Engineer: The target is a serine-type D-Ala-D-Ala carboxypeptidase, with this sequence: MADRRLQYADEITLARIELMHPKIREEVREIYLQINTALPKGVRLRLSQTLRTFKEQDELFNKRPKVTNAKGGQSIHNYGLAFDIVILYDKDSNGSFETASWALDINFMKVVNFFKSKGWTWGGDWKSFKDYPHFEKTFGNTWQSLIVKKSAKDSNGNYYVIL

The starting minibinder is: RYALVVAEAELESGENIVYDEETGRYELTVLMPDPFSTKINDRIEITVYFELDEDGNVLDPVDEDGNPVELTILQ

Co-folded model of the target and the binder:
Amino acid sequence: MADRRLQYADEITLARIELMHPKIREEVREIYLQINTALPKGVRLRLSQTLRTFKEQDELFNKRPKVTNAKGGQSIHNYGLAFDIVILYDKDSNGSFETASWALDINFMKVVNFFKSKGWTWGGDWKSFKDYPHFEKTFGNTWQSLIVKKSAKDSNGNYYVIL
Amino acid sequence: RYALVVAEAELESGENIVYDEETGRYELTVLMPDPFSTKINDRIEITVYFELDEDGNVLDPVDEDGNPVELTILQ
């Protein structure tokens, strides 16, 4: 039976969710479909970042001007347990979502409040180093505890740390 | 097209902050994810302009178009 929420979904986001840790992948997909479908017409949630490999993290670490202080393995994104958001708008009503916003507007905050209600940590609540697009669910881990864990392969052949 | 930017910066490092003596403003360069690129590391460069008060607090942070920006300066 087809899920009618898929007609409103951002296919790029759906693909990025499939890269996330298998422990949370289904949860994120369901939450995404619920909140994205609840946004007004002409508004779409995109997950701009999910899994970031250790190599990709090192590349970001080396970018100038500075993007991150985290080397490969030192970001929760490197374990598929974090994602970042952006809100897309179809301002011309032409069916194309050509405007991106990180403004903390009503739509952005609706997404924030929904993920928080499902137990996700929002980087905008941090006292230091606020990261307003960022969400994570770490199951009591830090990057230091994650980097030393053994890995397994999921059914798609993707490596993940055993939690 | 990009709307209001939320940024975080370390003033103490100074690596991505430049002071313009002619305008009296600091310029912060932020690399935001390119939301329309398929490549995860593609970035767009955004400039945020701000002043400091006499106590070192951020005043009037705006983007290149003069729109307010949410800026946190890390100690």
């Amino acid at each position: 039976m087809a899920d009618r929420r898929l007609q409103y979904a951002d296919e790029i986001t759906l693909a990025r969710i499939e890269l996330m840790h298998p422990k949370i992948r289904e949860e994120v997909r369901e939450i995404y479909l619920q909140i994205n479908t609840a946004l007004p017409k002409g508004v779409r949630l995109r997950l701009s970042q999910t899994l970031r490999t250790f190599k990709e993290q090192d590349e970001l670490f080396n970018k100038r001007p500075k993007v991150t202080n985290a080397k490969g393995g030192q970001s929760i994104h490197n374990y598929g347990l974090a994602f970042d958001i952006v809100i897309l708008y179809d301002k011309d009503s032409n069916g194309s979502f050509e405007t991106a916003s990180w403004a903390l507007d009503i739509n952005f905050m609706k997404v924030v409040n929904f993920f928080k209600s499902k137990g996700w940590t929002w980087g905008g609540d941090w006292k230091s180093f606020k990261d307003y697009p960022h969400f994570e669910k770490t199951f009591g881990n830090t990057w230091q505890s994650l980097i030393v864990k053994k890995s397994a392969k999921d059914s798609n052949g993707n490596y993940y740390v055993i939690l | 097209r990009y709307a209001l930017v939320v940024a975080e910066a370390e003033l103490e490092s100074g690596e991505n902050i430049v002071y313009d003596e002619e305008t009296g403003r600091y310029e912060l360069t932020v690399l935001m994810p390119d939301p329309f690129s398929t490549k995860i590391n593609d970035r767009i460069e955004i400039t945020v302009y701000f002043e400091l008060d006499e106590d070192g607090n951020v005043l009037d942070p705006v983007d290149e178009d003069g729109n307010p920006v949410e800026l946190t300066i890390l100690q």

Analyst: All structures here are modelled, and their effects on binding are predicted rather than measured.

Engineer: The first mutant is R1L/V6F, written as R1->L/V6->F. In the binder's first strand, R1 makes a backbone hydrogen bond with target A100, while V6 grazes target W102, L104 and Y132. Is binding gained or reduced?

Analyst: Neither; predicted binding is about unchanged, so the starting design remains the current lead. F6 rests against all three of its target neighbours, but L1 loses the backbone bond and binder Y2 leaves target W102. The gains and losses may cancel.

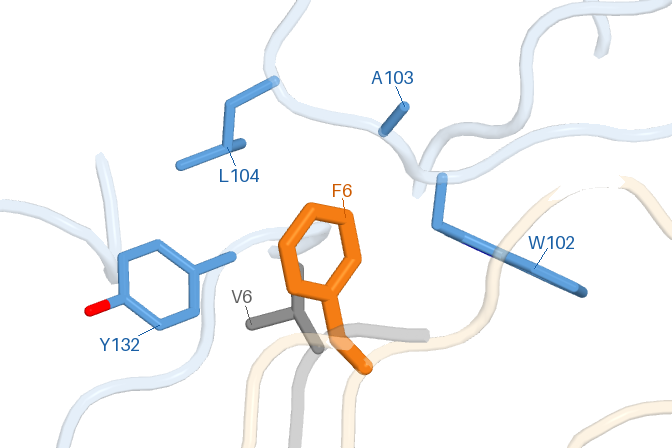
V6->F beside target W102, A103, L104 and Y132, with the old side chain gray, the new one orange and target residues blue. These views use one predicted model apiece and draw its polar contacts as dashes; the description keeps to bonds found in a majority of the models.

Engineer: What about shrinking that lightly touching valine with V6->A: good idea or bad idea?

Analyst: Neither, really. Modelled binding holds steady, and V6 stays. Alanine has no lasting target contact, which suggests that the valine's light touches contribute little.

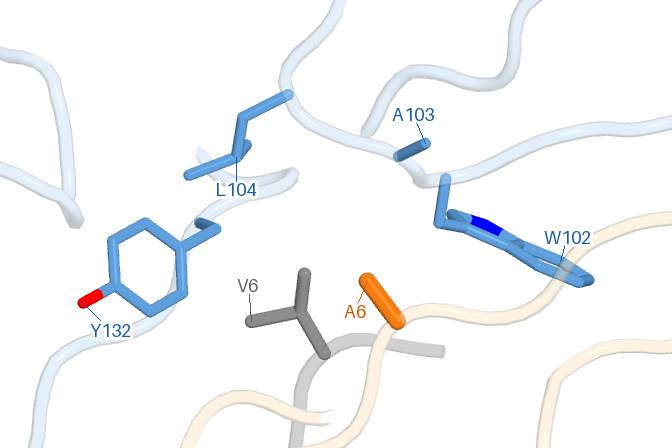
V6->A with target W102, A103, L104 and Y132.

Engineer: E10, in the binder's first helix, brushes target K66 and F129. If we introduce E10->Q, should we expect improvement?

Analyst: No, expect no meaningful difference, so E10 remains. Glutamine settles against target K66, but neither that closer contact nor the missing negative charge seems to matter much overall.

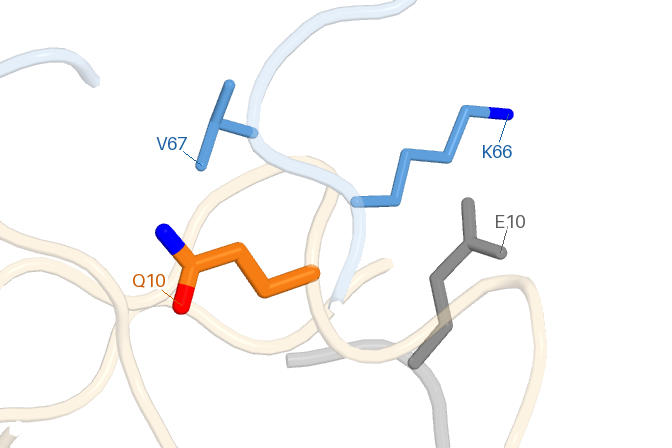
E10->Q near target K66 and V67, with the old binder overlaid on the new pose.

Engineer: In the same helix, binder E8 lies against target K130 and hydrogen-bonds to its backbone. M32, in the binder's third strand, contacts target W102. E8->G/M32->Y: keep or toss?

Analyst: Either. Predicted binding is essentially unaffected, and the current lead stands. G8 gives up the target contact, while Y32 still meets W102. The pose shifts, adding contacts from the first strand to target W102 and A103, but separating binder F36 from target L88 and binder I40 from target Q49 and E56. It may be an even trade.

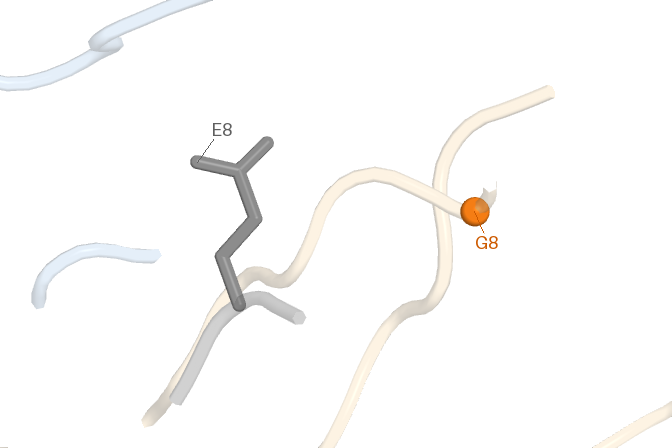
E8->G, with the old binder overlaid on the new pose and no target residue near enough to draw.

Engineer: Binder loop residue P35 nestles against target V86, A100 and W102, and its backbone hydrogen-bonds to target R46. Is the effect of P35->R on affinity positive, negative or null?

Analyst: Negative, by prediction, so P35 stays. The mutant has no reliable pose from which to read contacts. A long, charged arginine probably suits this largely nonpolar patch poorly, and proline's ring may also hold the loop in shape.

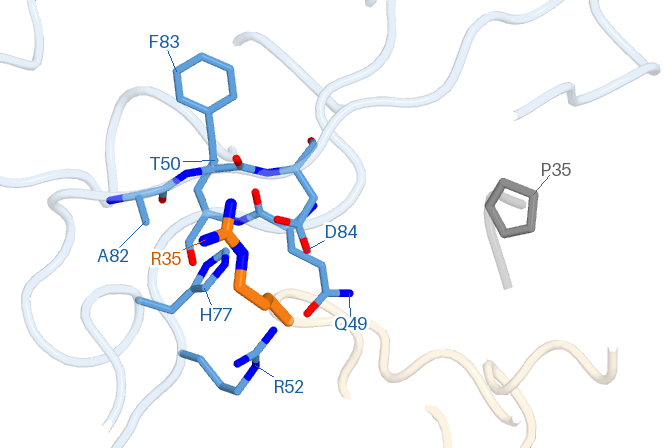
P35->R overlaid on the earlier design's pose, near target Q49, T50, R52, H77 and D84.

Engineer: Binder L31, in the third strand, touches target K63, P65 and V67. Binder I40, in the loop, contacts target Q49 and E56, with a backbone hydrogen bond to Q49. Is binding gained or reduced with L31->V/I40->L?

Analyst: Gained, in the prediction, and this becomes the current lead. V31 keeps P65 and V67, while L40 lies against target R16 and Q49. The pose shifts: binder A3 gains a backbone bond with target W102, and binder L4 and V5 meet target W102 and A103, respectively. Binder Y2, F36 and N41 lose some contacts. Better strand pairing may outweigh those losses, though this mutant cannot separate the two changes.

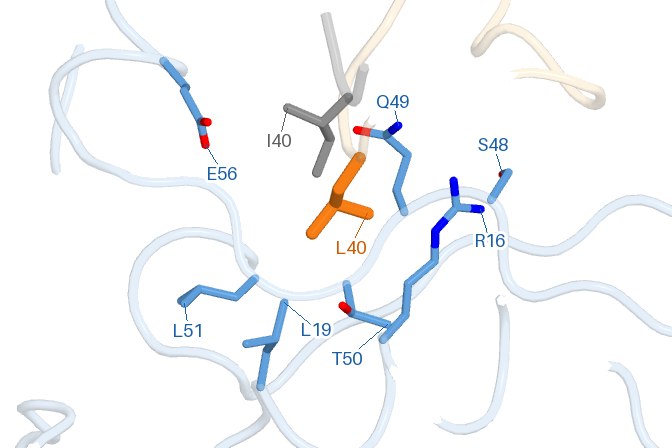
I40->L among target R16, L19, Q49 and E56.

Engineer: Next door, binder N41 now touches and hydrogen-bonds to target E56. N41->Y: good idea or bad idea?

Analyst: Bad idea; predicted binding drops, and the change is discarded. Tyrosine lies against target Q49, R52 and E56 without that hydrogen bond. Despite some new contacts elsewhere, binder P33 and L40 both lose target Q49, so the bulky ring may be displacing its neighbours.

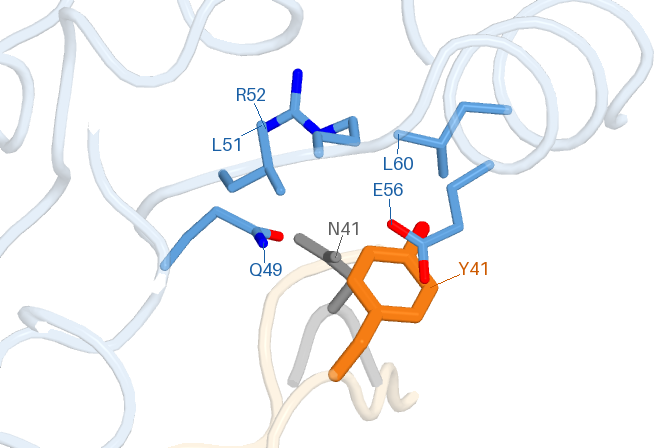
N41->Y with target Q49, L51, R52, E56 and L60.

Engineer: A7, in the binder's first strand, has no consistent contact with the target. Should we expect A7->D to improve the binder?

Analyst: Yes, improvement is expected, and D7 joins the current lead. Aspartate reaches target Y132, touching it and forming a hydrogen bond. A carboxylate is a good partner for a tyrosine hydroxyl, which may account for the gain.

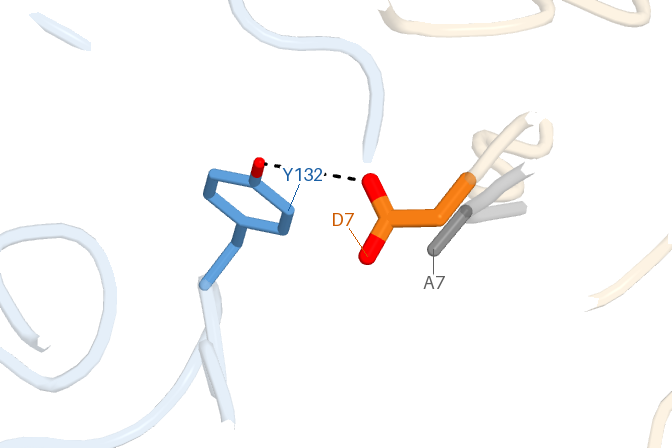
A7->D beside target Y132.

Engineer: Binder L40 sits against target R16 and Q49. The reversal, L40->I: keep or toss?

Analyst: Toss; computed binding worsens. Isoleucine recovers its backbone bond to Q49 and its contact with target E56, but leaves R16. Among other adjustments, binder P33 loses target S48. This isolates a preference for leucine, perhaps because branching farther from the backbone lets it reach the nonpolar stem of R16.

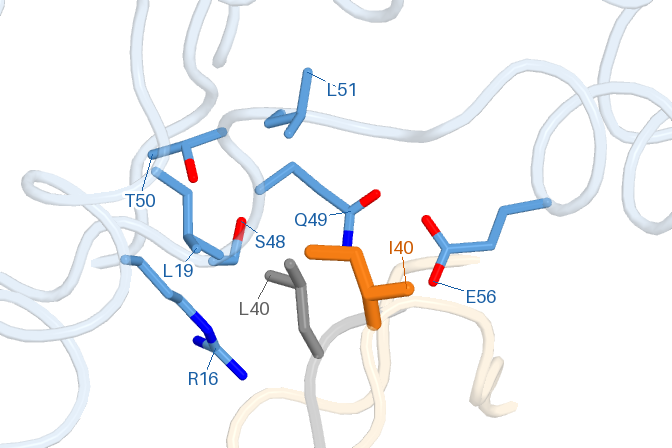
L40->I among target R16, S48, Q49 and E56.

Engineer: Back to binder D7, with its hydrogen bond to target Y132. Is the effect of D7->S positive, negative or null?

Analyst: Null, as modelled, so D7 stays. Serine makes no stable target contact, while binder K39 gains a backbone bond to target R16. That might compensate, or the Y132 bond may matter less than the earlier gain suggests.

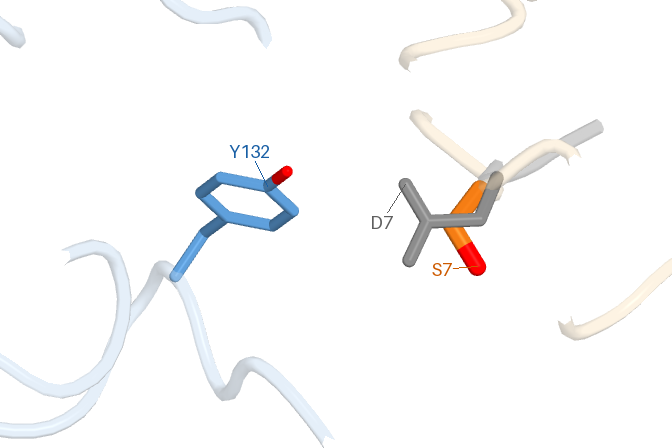
D7->S beside target Y132.

Engineer: In the binder's loop, S37 hydrogen-bonds through its backbone to target R16, and N41 now bonds to target Q49 and E56. Is binding gained or reduced with S37->N/N41->V?

Analyst: Sharply reduced, by prediction, and neither change is kept. N37 preserves the backbone bond, but V41 merely rests against E56. Binder P33 also loses target S48 and Q49, and binder F36 loses target T99. A branched valine may restrict the loop's shape, although N37 could share the blame.

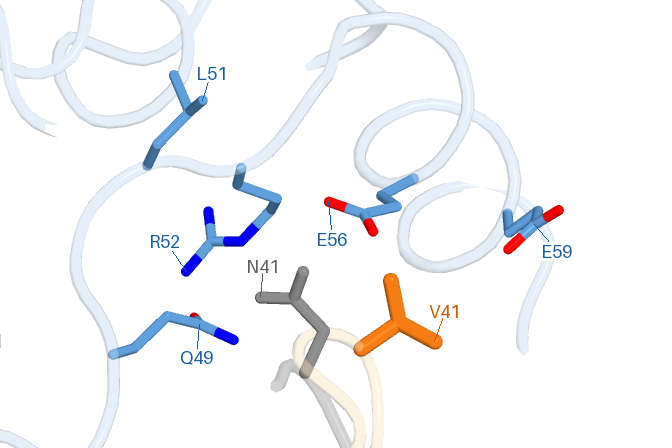
N41->V with target Q49, L51, R52, E56 and E59.

Engineer: Binder K39, in that loop, only skims target R16. K39->L: good idea or bad idea?

Analyst: Neither, really. Predicted binding holds steady, and K39 remains. L39 makes a backbone bond to R16, but lysine does so in other mutants too, so this side chain seems to matter little.

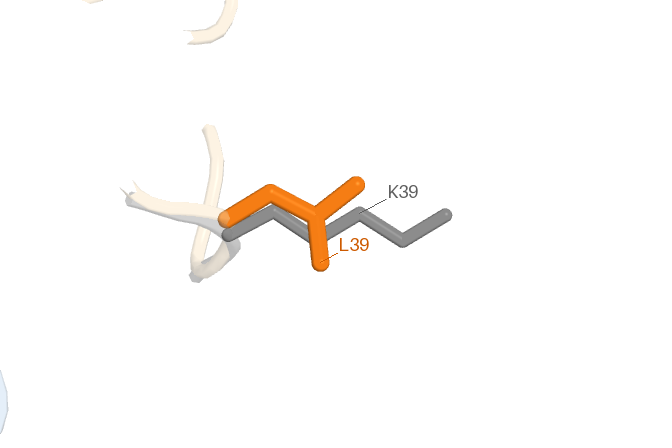
K39->L, with no target residue close enough to show.

Engineer: P33, in the binder's third strand, rests on target S48 and Q49. If we introduce P33->L, should we expect improvement?

Analyst: No, expect a steep decline; P33 stays. The mutant cannot be placed on the target with confidence. Proline's compact ring may both fit this spot and set the backbone's path into the loop, roles that leucine would struggle to fill.

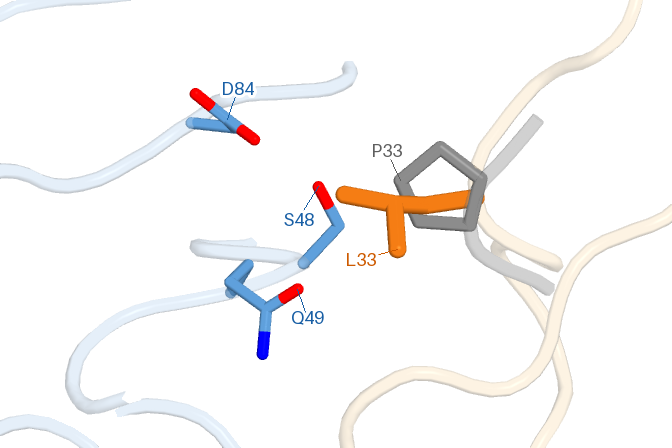
P33->L near target S48, Q49 and D84.

Engineer: Binder R1 now pairs its backbone with those of target E98 and A100, and touches target T99. R1->Y: keep or toss?

Analyst: Toss; modelled binding worsens greatly. Tyrosine retains T99 and the A100 bond but loses the E98 bond. The end of the strand pairing may fray, and arginine's charge may suit the acidic E98. Still, the earlier mutant carrying leucine here is tolerated, so the cost may depend on the pose or the accompanying change.

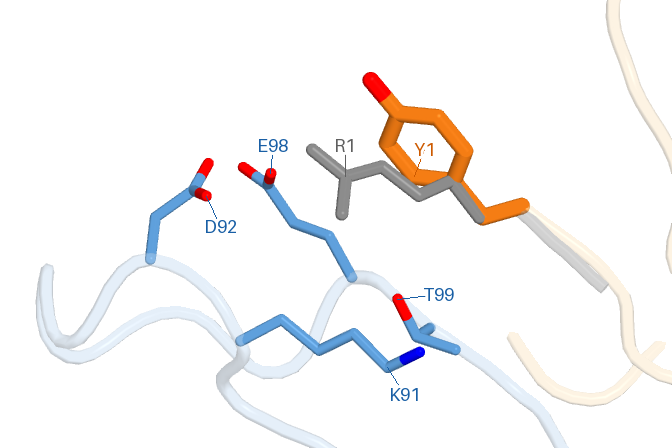
R1->Y with target K91, D92, E98 and T99.

Engineer: Binder N41 still hydrogen-bonds to target Q49 and E56. Is the effect of N41->G on affinity positive, negative or null?

Analyst: Positive, in the prediction, and G41 enters the current lead. Glycine only grazes Q49, and binder P33 loses that residue, but binder T38 now meets target I12. Since the mutants with tyrosine or valine here fare worse, the loop may benefit more from room and backbone freedom than from asparagine's hydrogen bonds.

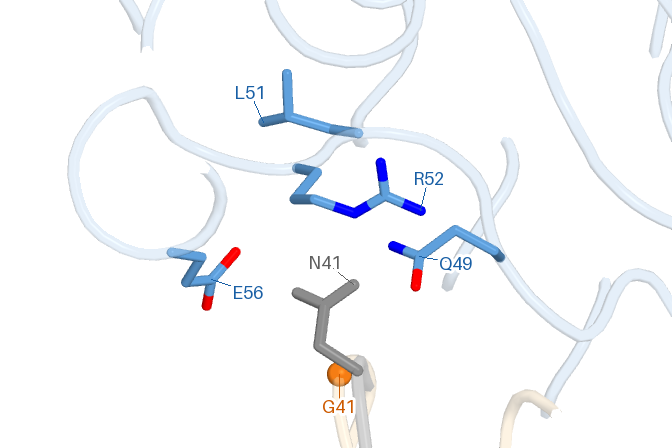
N41->G with target Q49, L51, R52 and E56.

Engineer: Binder V5, in the first strand, lightly touches target W102 and A103, while binder V31 leans on target V67. Is binding gained or reduced with V5->S/V31->L?

Analyst: Predicted binding is greatly reduced, so both valines stay. S5 hydrogen-bonds to the backbone of target L104 and L31 still meets V67, but binder R1 loses a salt bridge with target E98. Serine favors strands less than valine does, and leucine may be too bulky in this pose. Either change could be responsible.

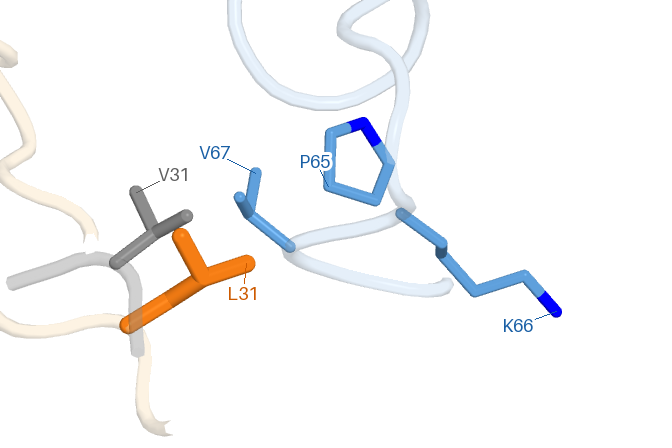
V31->L beside target P65, K66 and V67.

Engineer: Binder Y2, in the first strand, lies against target A100 and W102. Binder F36, in the loop, covers target E98, T99 and A100. Y2->F/F36->N: good idea or bad idea?

Analyst: Bad idea; computed binding falls steeply, and the current lead stands. No dependable pose emerges. Replacing F36's broad ring with a small polar group is chemically more drastic than removing Y2's hydroxyl, making it the likelier cause, but neither change appears alone.

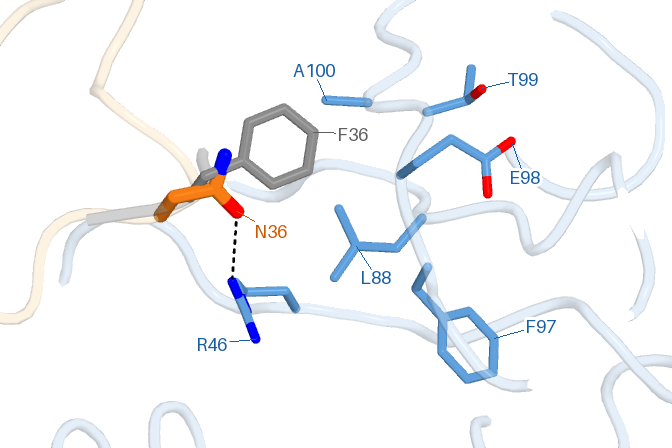
F36->N among target R46, L88, F97, E98, T99 and A100.

Engineer: Binder V31 still contacts target V67 from the third strand. With V31->N, should we expect the binder to improve?

Analyst: Yes, improvement is expected, and this becomes the current lead. Asparagine keeps the V67 contact, and binder P33 regains target Q49. The strand may sit more favorably, but the contacts don't show why a polar residue helps.

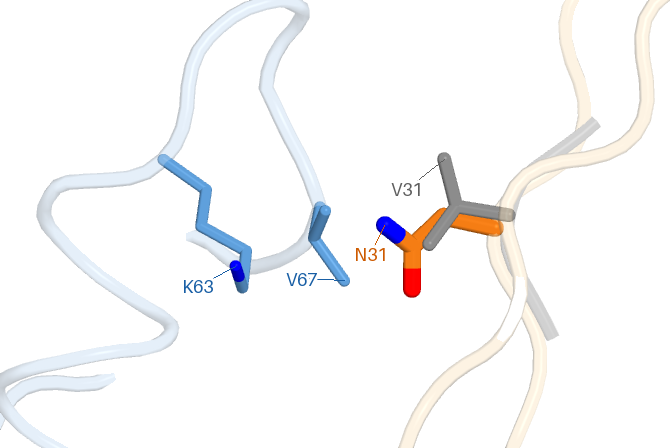
V31->N beside target K63 and V67.

Engineer: Which design is best overall?

Analyst: That one, combining A7->D/L31->N/I40->L/N41->G. It is predicted to bind far better than the start, with a confidently modelled interface. Its sequence is: RYALVVDEAELESGENIVYDEETGRYELTVNMPDPFSTKLGDRIEITVYFELDEDGNVLDPVDEDGNPVELTILQ

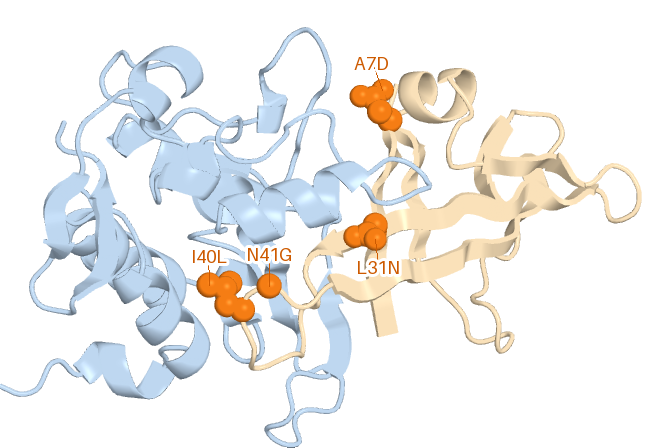
The whole final complex, with the target pale blue, the binder pale orange and side chains that differ from the start as orange spheres.

Engineer: So what does this target want from a binder?

Analyst: The predictions favor a first strand whose backbone pairs, through R1 and A3, with target E98, A100 and W102. Arginine is preferred to tyrosine at that tip, and aspartate to alanine at binder position 7, near target Y132, though serine does about as well there. Binder Y2, L4, V5, M32 and P35 surround target W102 with aromatic and nonpolar surface.

Further along the binder, they favor asparagine over valine at 31, prolines at 33 and 35, and probably an aromatic ring at 36. The loop does best with leucine at 40, against target R16 and Q49, followed by glycine at 41.

The changes tried at binder positions 6, 8, 10, 32 and 39 offer little. The predictions argue against swapping either proline for a larger side chain, placing bulk at 41, or returning to isoleucine at 40. They also advise against judging a change by its hydrogen bonds alone, since the fit of the surrounding strand and loop appears to matter more.